Side-chain swaps in a minibinder against an NlpC/P60 family protein

The target is an NlpC/P60 family protein from Nocardioidaceae, or possibly one domain of it: MPTTTGRTFARASALAGALLLSATLIAVPTPGARATAAVAGPVAATPTATPTATPTATPTATPRPKPSFGQRVLSVVSTRRGSPYVYGASGPRRFDCSGLTMWTFRKLGRKLPHSSSAQYGRTKHVRASARRVGDLVFFHDGGGIYHVAIYAGRNRIWHAPYSGARVRKERLWTSAVYYGRVR

The starting binder has 71 residues: QREARRAAIAAAVRLAQQGRRNAAFRVLRRELSDVFPPYELGRLVHGLSDPKNLPSAVRELRRRSGLIDSQ

A model of the two together, with the target as the first chain:
């Protein structure tokens, strides 16, 4: 089952919603970069002779722990928050459920098929008690897989839910799931 | 068909209340897949098993299935 059983349903719903919301596409500023420019604003009034302390004093900070692979997965998938669900889509701006997981893991050098059932077959199956951030969460009905998400820790998931919805993080509301770890 | 949809919702409620959520999901998916995507049906079936959520889940199933006027 590719992107799930939603393949027939998405044809009608996906088109209408996605278009309007994409209109803000390029208004994304670079807010962080400009914040540093504010540093210079009032400086012009400063009596000069401030030899700016050389910013080369890089502190010898204790090394930060490197992010785990799962933390990197969350870092990538969370950048897609608010992206519209579109059946058959795999990014960068529109996704179905398995398209979001495929896109996310591709950014981290891992290939996944564009099908939740196929992703289940391609991952190491782990028990719920051994689940980790970044594991795939496969929703099932006892017979087959119908949806896939990314485990975000603390019983939450990132996913593209269905037409008319957007990529979001929300609480995992059912135990009728399997977990798979991307190798 | 409205009768088939009404019967499917009633059966799904009974199955979910018996703890048979997978069976309830499959019954609804068979009759309501043209109205509800699977992830949304899964949430509604989960609500059928919870007394606090049961009335609202049934209302939503009926509303989207064109049955709201019959109740």
């Amino acid at each position: 089952m590719p992107t799930t059983t939603g393949r027939t349903f998405a044809r009608a719903s996906a088109l209408a919603g996605a278009l309007l919301l994409s209109a803000t596409l390029i208004a994304v500023p670079t807010p962080g970069a400009r914040a540093t420019a504010a540093v210079a604003g009032p400086v012009a009034a400063t009596p000069t002779a401030t030899p700016t302390a050389t910013p080369t004093a890089t502190p010898t900070a204790t090394p930060r722990p490197k992010p785990s692979f799962g933390q990197r997965v969350l870092s990538v998938v969370s950048t897609r928050r608010g992206s519209p669900y579109v059946y058959g889509a795999s990014g960068p701006r529109r996704f179905d459920c398995s398209g979001l997981t495929m896109w996310t893991f591709r950014k981290l050098g891992r290939k996944l098929p564009h099908s939740s059932s196929a992703q289940y077959g391609r991952t190491k199956h782990v028990r719920a008690s051994a689940r980790r951030v970044g594991d795939l969460v496969f929703f099932h009905d006892g017979g087959g897989i119908y949806h896939v998400a990314i485990y975000a820790g603390r019983n939450r998931i990132w996913h593209a839910p269905y037409s008319g919805a957007r990529v979001r993080k929300e609480r995992l509301w059912t135990s009728a799931v399997y977990y798979g770890r991307v190798r | 068909q409205r009768e088939a949809r009404r019967a499917a919702i009633a059966a799904a409620v009974r199955l979910a209340q018996q703890g048979r959520r997978n069976a309830a999901f499959r019954v609804l998916r068979r009759e309501l897949s043209d109205v509800f995507p699977p992830y949304e049906l899964g949430r509604l079936v989960h609500g059928l098993s919870d007394p606090k959520n049961l009335p609202s889940a049934v209302r939503e199933l009926r509303r989207r299935s064109g049955l709201i006027d019959s109740q």

The site is a patch of target strands and loops, met mainly by the binder's second and third helices. From helix 2, Asn22, Phe25 and Arg26 gather around target Asp141. Binder Pro37 leads into helix 3, where Pro38, Tyr39, Arg43 and His46 face a largely aromatic target surface that includes Tyr146, Tyr162, Trp173 and the acidic Glu170.

All structures and binding effects here are model predictions, and experiments might show something different. Each mutant is built on and compared with the parent, meaning the best design up to that point. Swaps always refer to binder residues.

1. Pro38Leu/His46Met is a large loss for predicted binding. In the parent, Pro38 rests against target Tyr146, while His46 lies against target Trp173 and hydrogen-bonds to its backbone. Leucine is bulkier and more flexible than proline, and methionine lacks histidine's polar ring. The mutant cannot be placed reliably on the target, and either swap could be responsible.

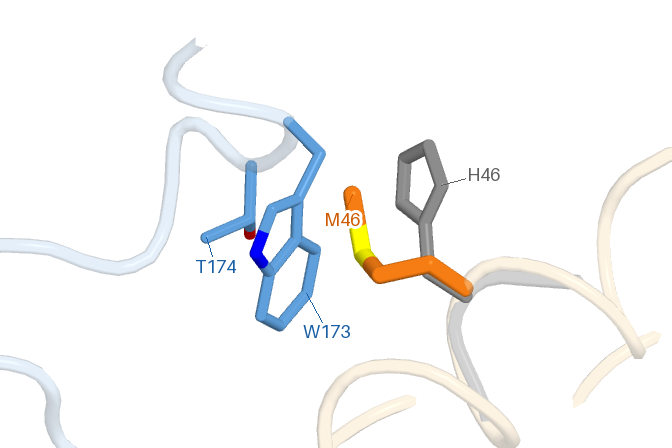
His46Met overlaid on the parent's pose, with the old side chain in gray, the new one in orange, and target Trp173 and Thr174 in blue. These views use one predicted model apiece and draw its polar contacts as dashes; the description keeps to bonds found in a majority of the models.

2. For the Phe25Ile/Asp34Asn mutant, computed affinity declines steeply. Phe25 touches both Asp141 and Tyr146 of the target, whereas Asp34 has no lasting contact. No dependable bound structure emerges. Losing the broad phenyl ring is the likelier cause, although the pair does not isolate it.

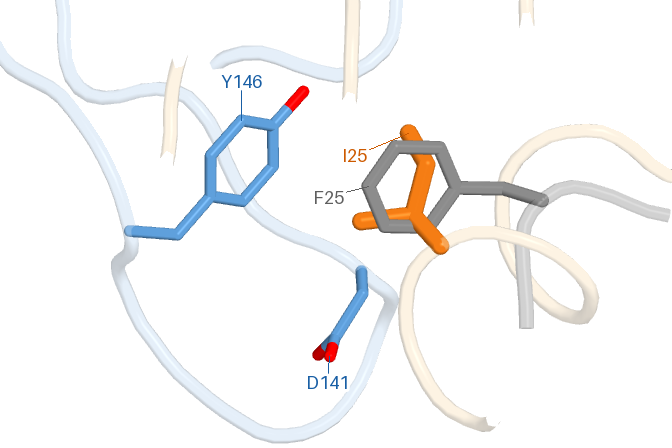
Phe25Ile beside target Asp141 and Tyr146.

3. Modelled binding under Pro37Ser/Arg43Met is severely impaired. Pro37 leans on target Tyr162, and Arg43 forms a salt bridge with target Glu170 while lying along Trp173. Methionine keeps a long side chain but cannot pair with a carboxylate, which may help explain why the mutant finds no settled position.

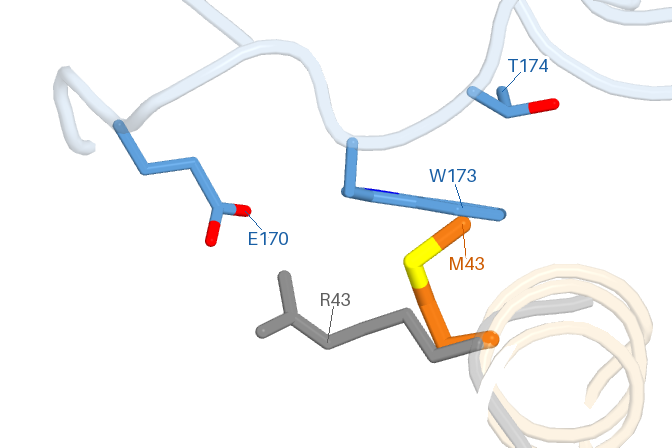
Arg43Met overlaid on the parent's pose, with target Glu170, Trp173 and Thr174.

4. Asp34Gln/His46Asn is a major loss for expected binding. Position 34 still has no regular partner on the target. Asn46 touches target Trp173 but lacks histidine's hydrogen bond to the backbone, and the binder shifts. The smaller amide may be a poor substitute for the ring.

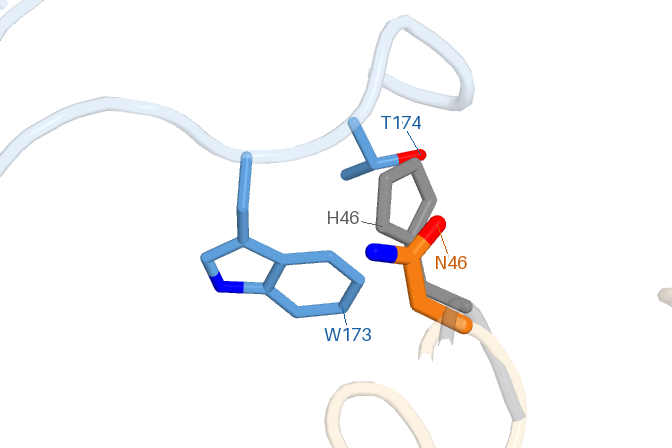
His46Asn beside target Trp173 and Thr174.

5. For the Asn22Phe mutant, predicted affinity improves. Asn22, on helix 2, touches only target Asp141. Phenylalanine keeps that contact and also reaches target His140, Gly142 and Ala176. As the only swap, it earns the credit, probably because its ring covers surface that the short amide leaves exposed. This mutant becomes the parent.

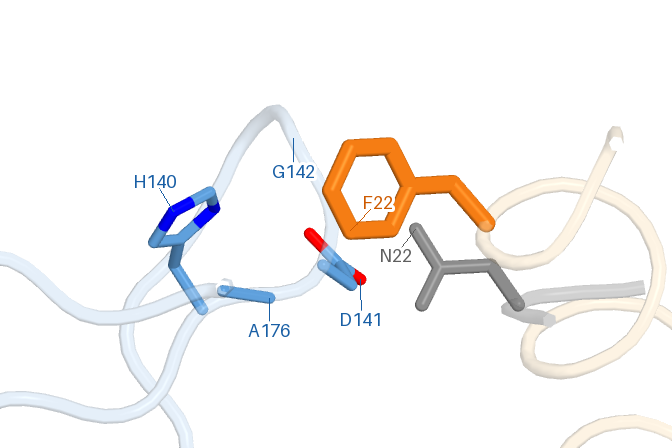
Asn22Phe with target His140, Asp141, Gly142 and Ala176.

6. Computed binding under Pro37Trp/His46Lys is greatly impaired. A bulky indole replaces the loop proline next to target Tyr162, and a flexible, charged chain replaces the histidine on target Trp173. Crowding or lost ring packing could matter, but the modelled complex is too uncertain to tell.

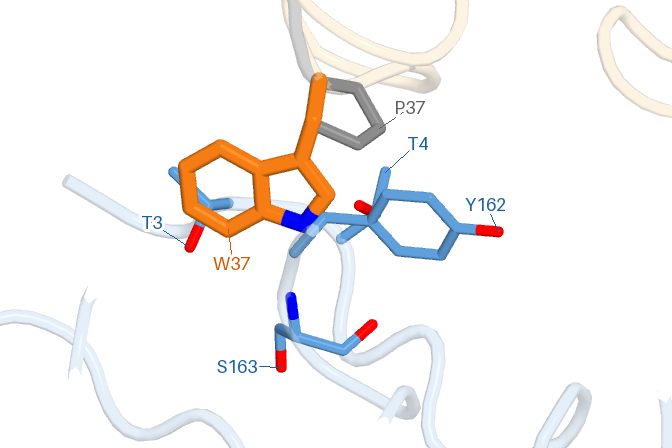
Pro37Trp overlaid on the parent's pose, with target Thr3, Thr4, Tyr162 and Ser163.

7. Pro38Ala/Arg64Gln is a loss for predicted binding. Ala38 still meets target Tyr146, and position 64, on helix 4, has no persistent contact before or after. The contacts therefore leave this result unexplained, though proline's rigidity at the start of helix 3 may contribute.

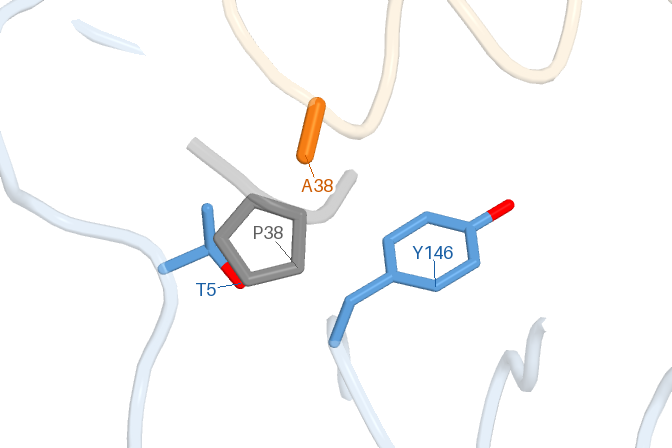
Pro38Ala with target Thr5 and Tyr146.

8. For the Tyr39Asp mutant, modelled affinity falls sharply. Tyr39 nestles among target Phe139, His147, His159, Pro161, Tyr162 and Trp173, and hydrogen-bonds to Glu170 and Trp173. With aspartate, no reliable complex is found. It is presumably too short to fill this pocket, and it would bring negative charge toward target Glu170.

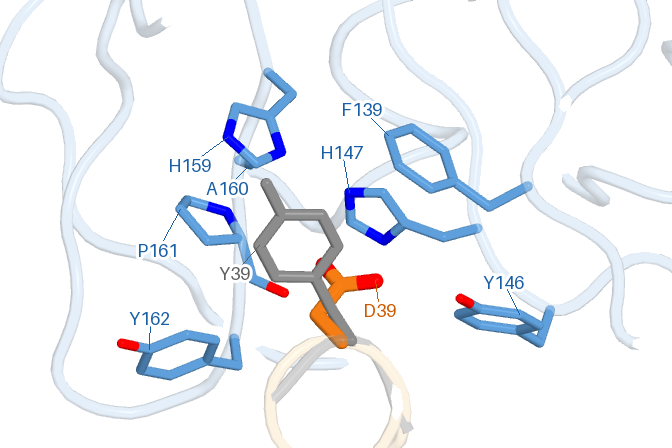
Tyr39Asp overlaid on the parent's pose, with target residues including Phe139, His147, His159 and Tyr162.

9. Predicted binding under Pro37Gly/Gly42Ala is improved. Gly37 gives up the contact with target Tyr162, while Ala42 sits against target Tyr146 and Trp173, which Gly42 only grazes. The binder shifts, and its His46 loses the hydrogen bond to the target backbone, so that bond appears dispensable. Alanine may fill a small gap and steady helix 3 while glycine lets the loop adjust, but their contributions cannot be separated. Both swaps join Phe22 in the new parent.

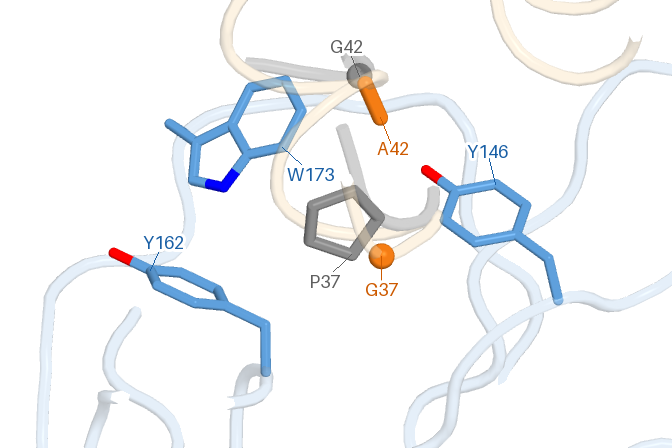
Pro37Gly/Gly42Ala with target Tyr146, Tyr162 and Trp173.

10. Pro38Ile is a heavy loss for computed binding. Replacing the proline that lies on target Tyr146 leaves the binder without a well-defined placement. Since mutants carrying leucine or alanine here also fare worse, hydrophobicity alone seems insufficient. Proline's compact ring and constrained backbone may both matter.

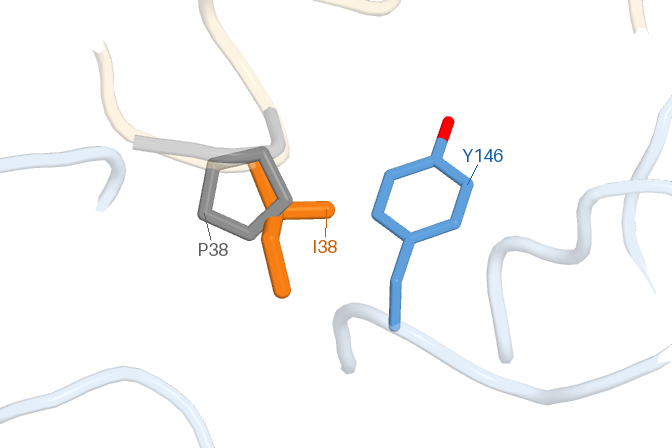
Pro38Ile overlaid on the parent's pose, beside target Tyr146.

11. For the Arg29Lys/Ala42Val mutant, expected affinity declines greatly. Position 29, on helix 2, trades a glancing contact with target Tyr146 for one with Asp141. Val42 still meets target Tyr146 and Trp173, but the binder moves and its Phe22 loses touch with target His140. Branched valine may wedge the surfaces apart, although the lysine could share the blame.

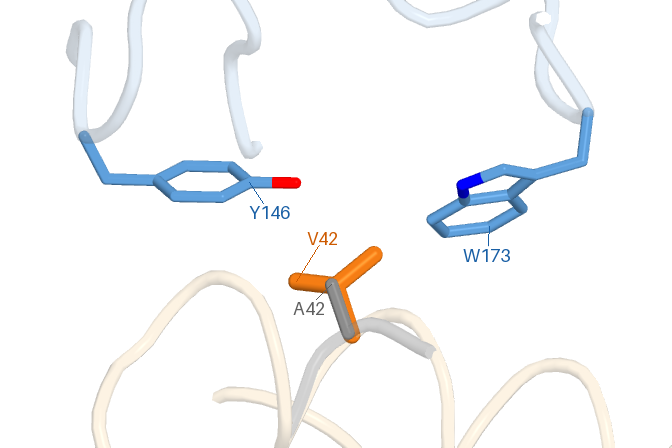
Ala42Val with target Tyr146 and Trp173, the parent overlaid on the mutant's pose.

12. Modelled binding under His46Tyr is strongly impaired. Tyrosine lies against target Trp173 as histidine does, so the contacts offer little explanation. The binder does shift, suggesting that the larger ring fits poorly in the parent's arrangement.

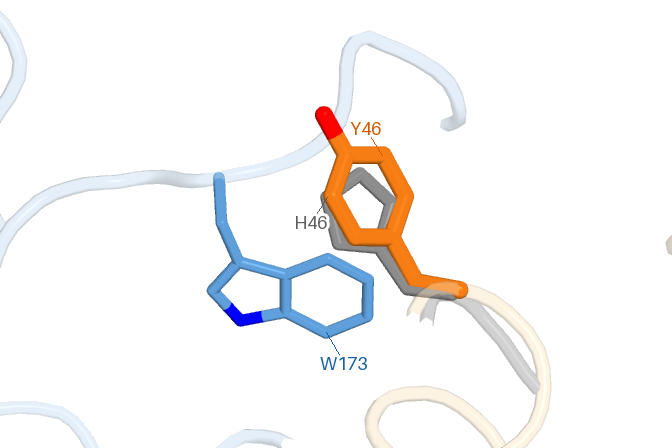
His46Tyr with target Trp173, the parent overlaid on the mutant's pose.

13. Phe22Ser/Phe25Ile is a large loss for predicted binding. Ser22 stays on target Asp141 and hydrogen-bonds to its backbone, but no longer reaches His140, Gly142 or Ala176. Ile25 keeps target Asp141 and loses Tyr146. The binder shifts, and its Arg29 gains a salt bridge to target Asp141. These new polar contacts apparently cannot make up for the lost aromatic packing.

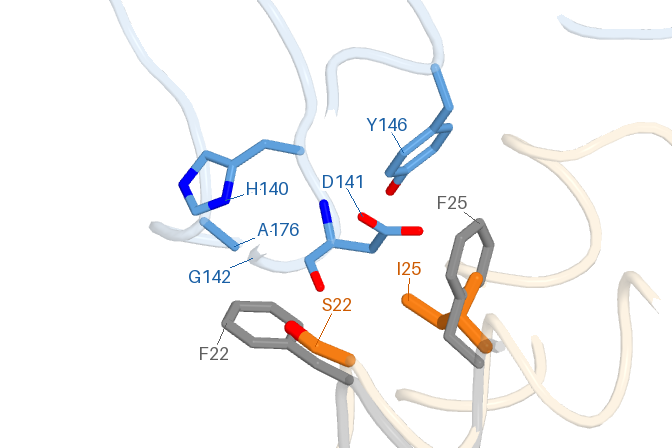
Phe22Ser/Phe25Ile with target His140, Asp141, Gly142, Tyr146 and Ala176.

14. For the Ala42Ile/Arg43Leu mutant, computed affinity drops steeply. Isoleucine adds bulk where alanine meets target Tyr146 and Trp173. Leucine removes a positive charge that sits close to target Arg168, but also forfeits the salt bridge to Glu170. No trustworthy complex results, so any relief from repulsion seems outweighed by crowding, the lost charge pair, or both.

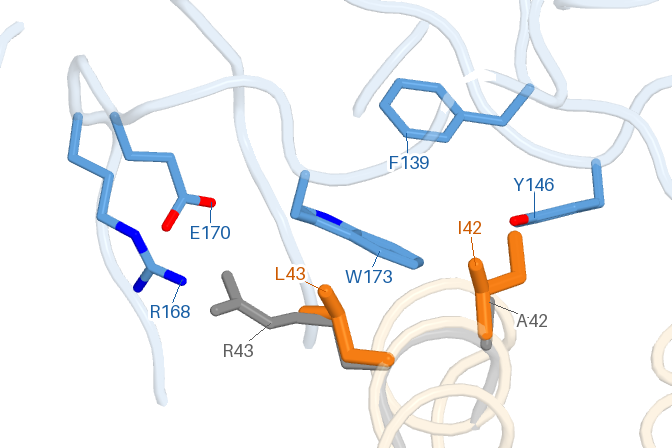
Ala42Ile/Arg43Leu overlaid on the parent's pose, with target Phe139, Tyr146, Arg168, Glu170 and Trp173.

15. Expected binding under Arg21His/Tyr39Trp is badly impaired. Arg21, on helix 2, only brushes target Ala176, whereas Tyr39 occupies the aromatic pocket. The mutant docks differently, and neither new residue keeps a stable contact. Tryptophan is plausibly too large for the pocket, and it lacks tyrosine's hydroxyl.

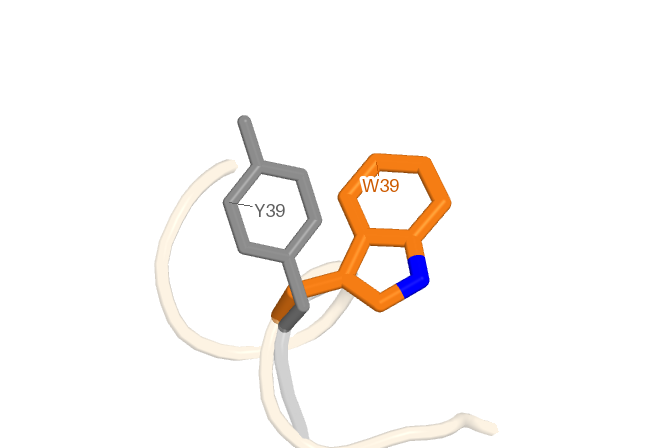
Tyr39Trp, the parent overlaid on the mutant's pose, with no target residue near enough to draw.

16. Arg26Lys/Tyr39Ser is a severe loss for modelled binding. In the parent, Arg26 holds target Asp141 through a salt bridge and a hydrogen bond to its backbone. Lysine keeps the charge with a different bonding geometry, while serine keeps a hydroxyl without tyrosine's ring or reach. The mutant's placement is unresolved. Given the result for Tyr39Asp, an emptied pocket is a likely contributor.

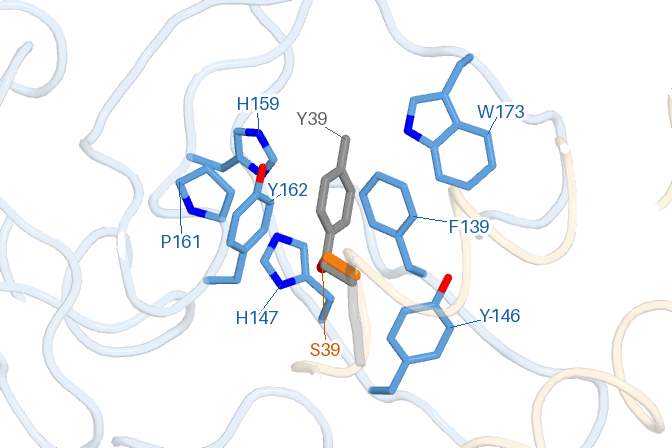
Tyr39Ser overlaid on the parent's pose, with target residues including Phe139, His147, Tyr162 and Trp173.

The best design is mutant 9, which carries Asn22Phe/Pro37Gly/Gly42Ala: QREARRAAIAAAVRLAQQGRRFAAFRVLRRELSDVFGPYELARLVHGLSDPKNLPSAVRELRRRSGLIDSQ

It is predicted to bind far better than the starting design, and its interface is modelled with confidence.

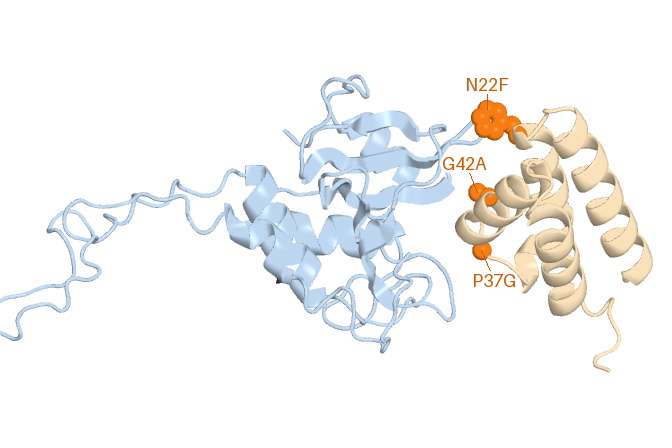
The final complex, with the target in pale blue, the binder in pale orange, and Asn22Phe/Pro37Gly/Gly42Ala as orange spheres.

For this target, the predictions favor aromatic packing flanked by charge pairs. On binder helix 3, they favor Tyr39 in the ring-lined pocket, Pro38 against target Tyr146, and His46 against target Trp173, each supported by a single-swap mutant. The best design also has a small Ala42 on target Tyr146 and Trp173, accompanied by Gly37 in the loop. Its Glu40 rests on target Tyr162, and its Arg43 pairs with target Glu170. On helix 2, the predictions favor Phe22 across target His140, Asp141, Gly142 and Ala176. Paired swaps give less direct support for Phe25 reaching target Tyr146 and for Arg26 holding target Asp141.

The predictions argue against short polar residues at binder positions 22 and 39, aliphatic replacements for Pro38, and tyrosine at 46. More tentatively, they disfavor isoleucine at 25, tryptophan at 39, branched bulk at 42 and an uncharged residue at 43.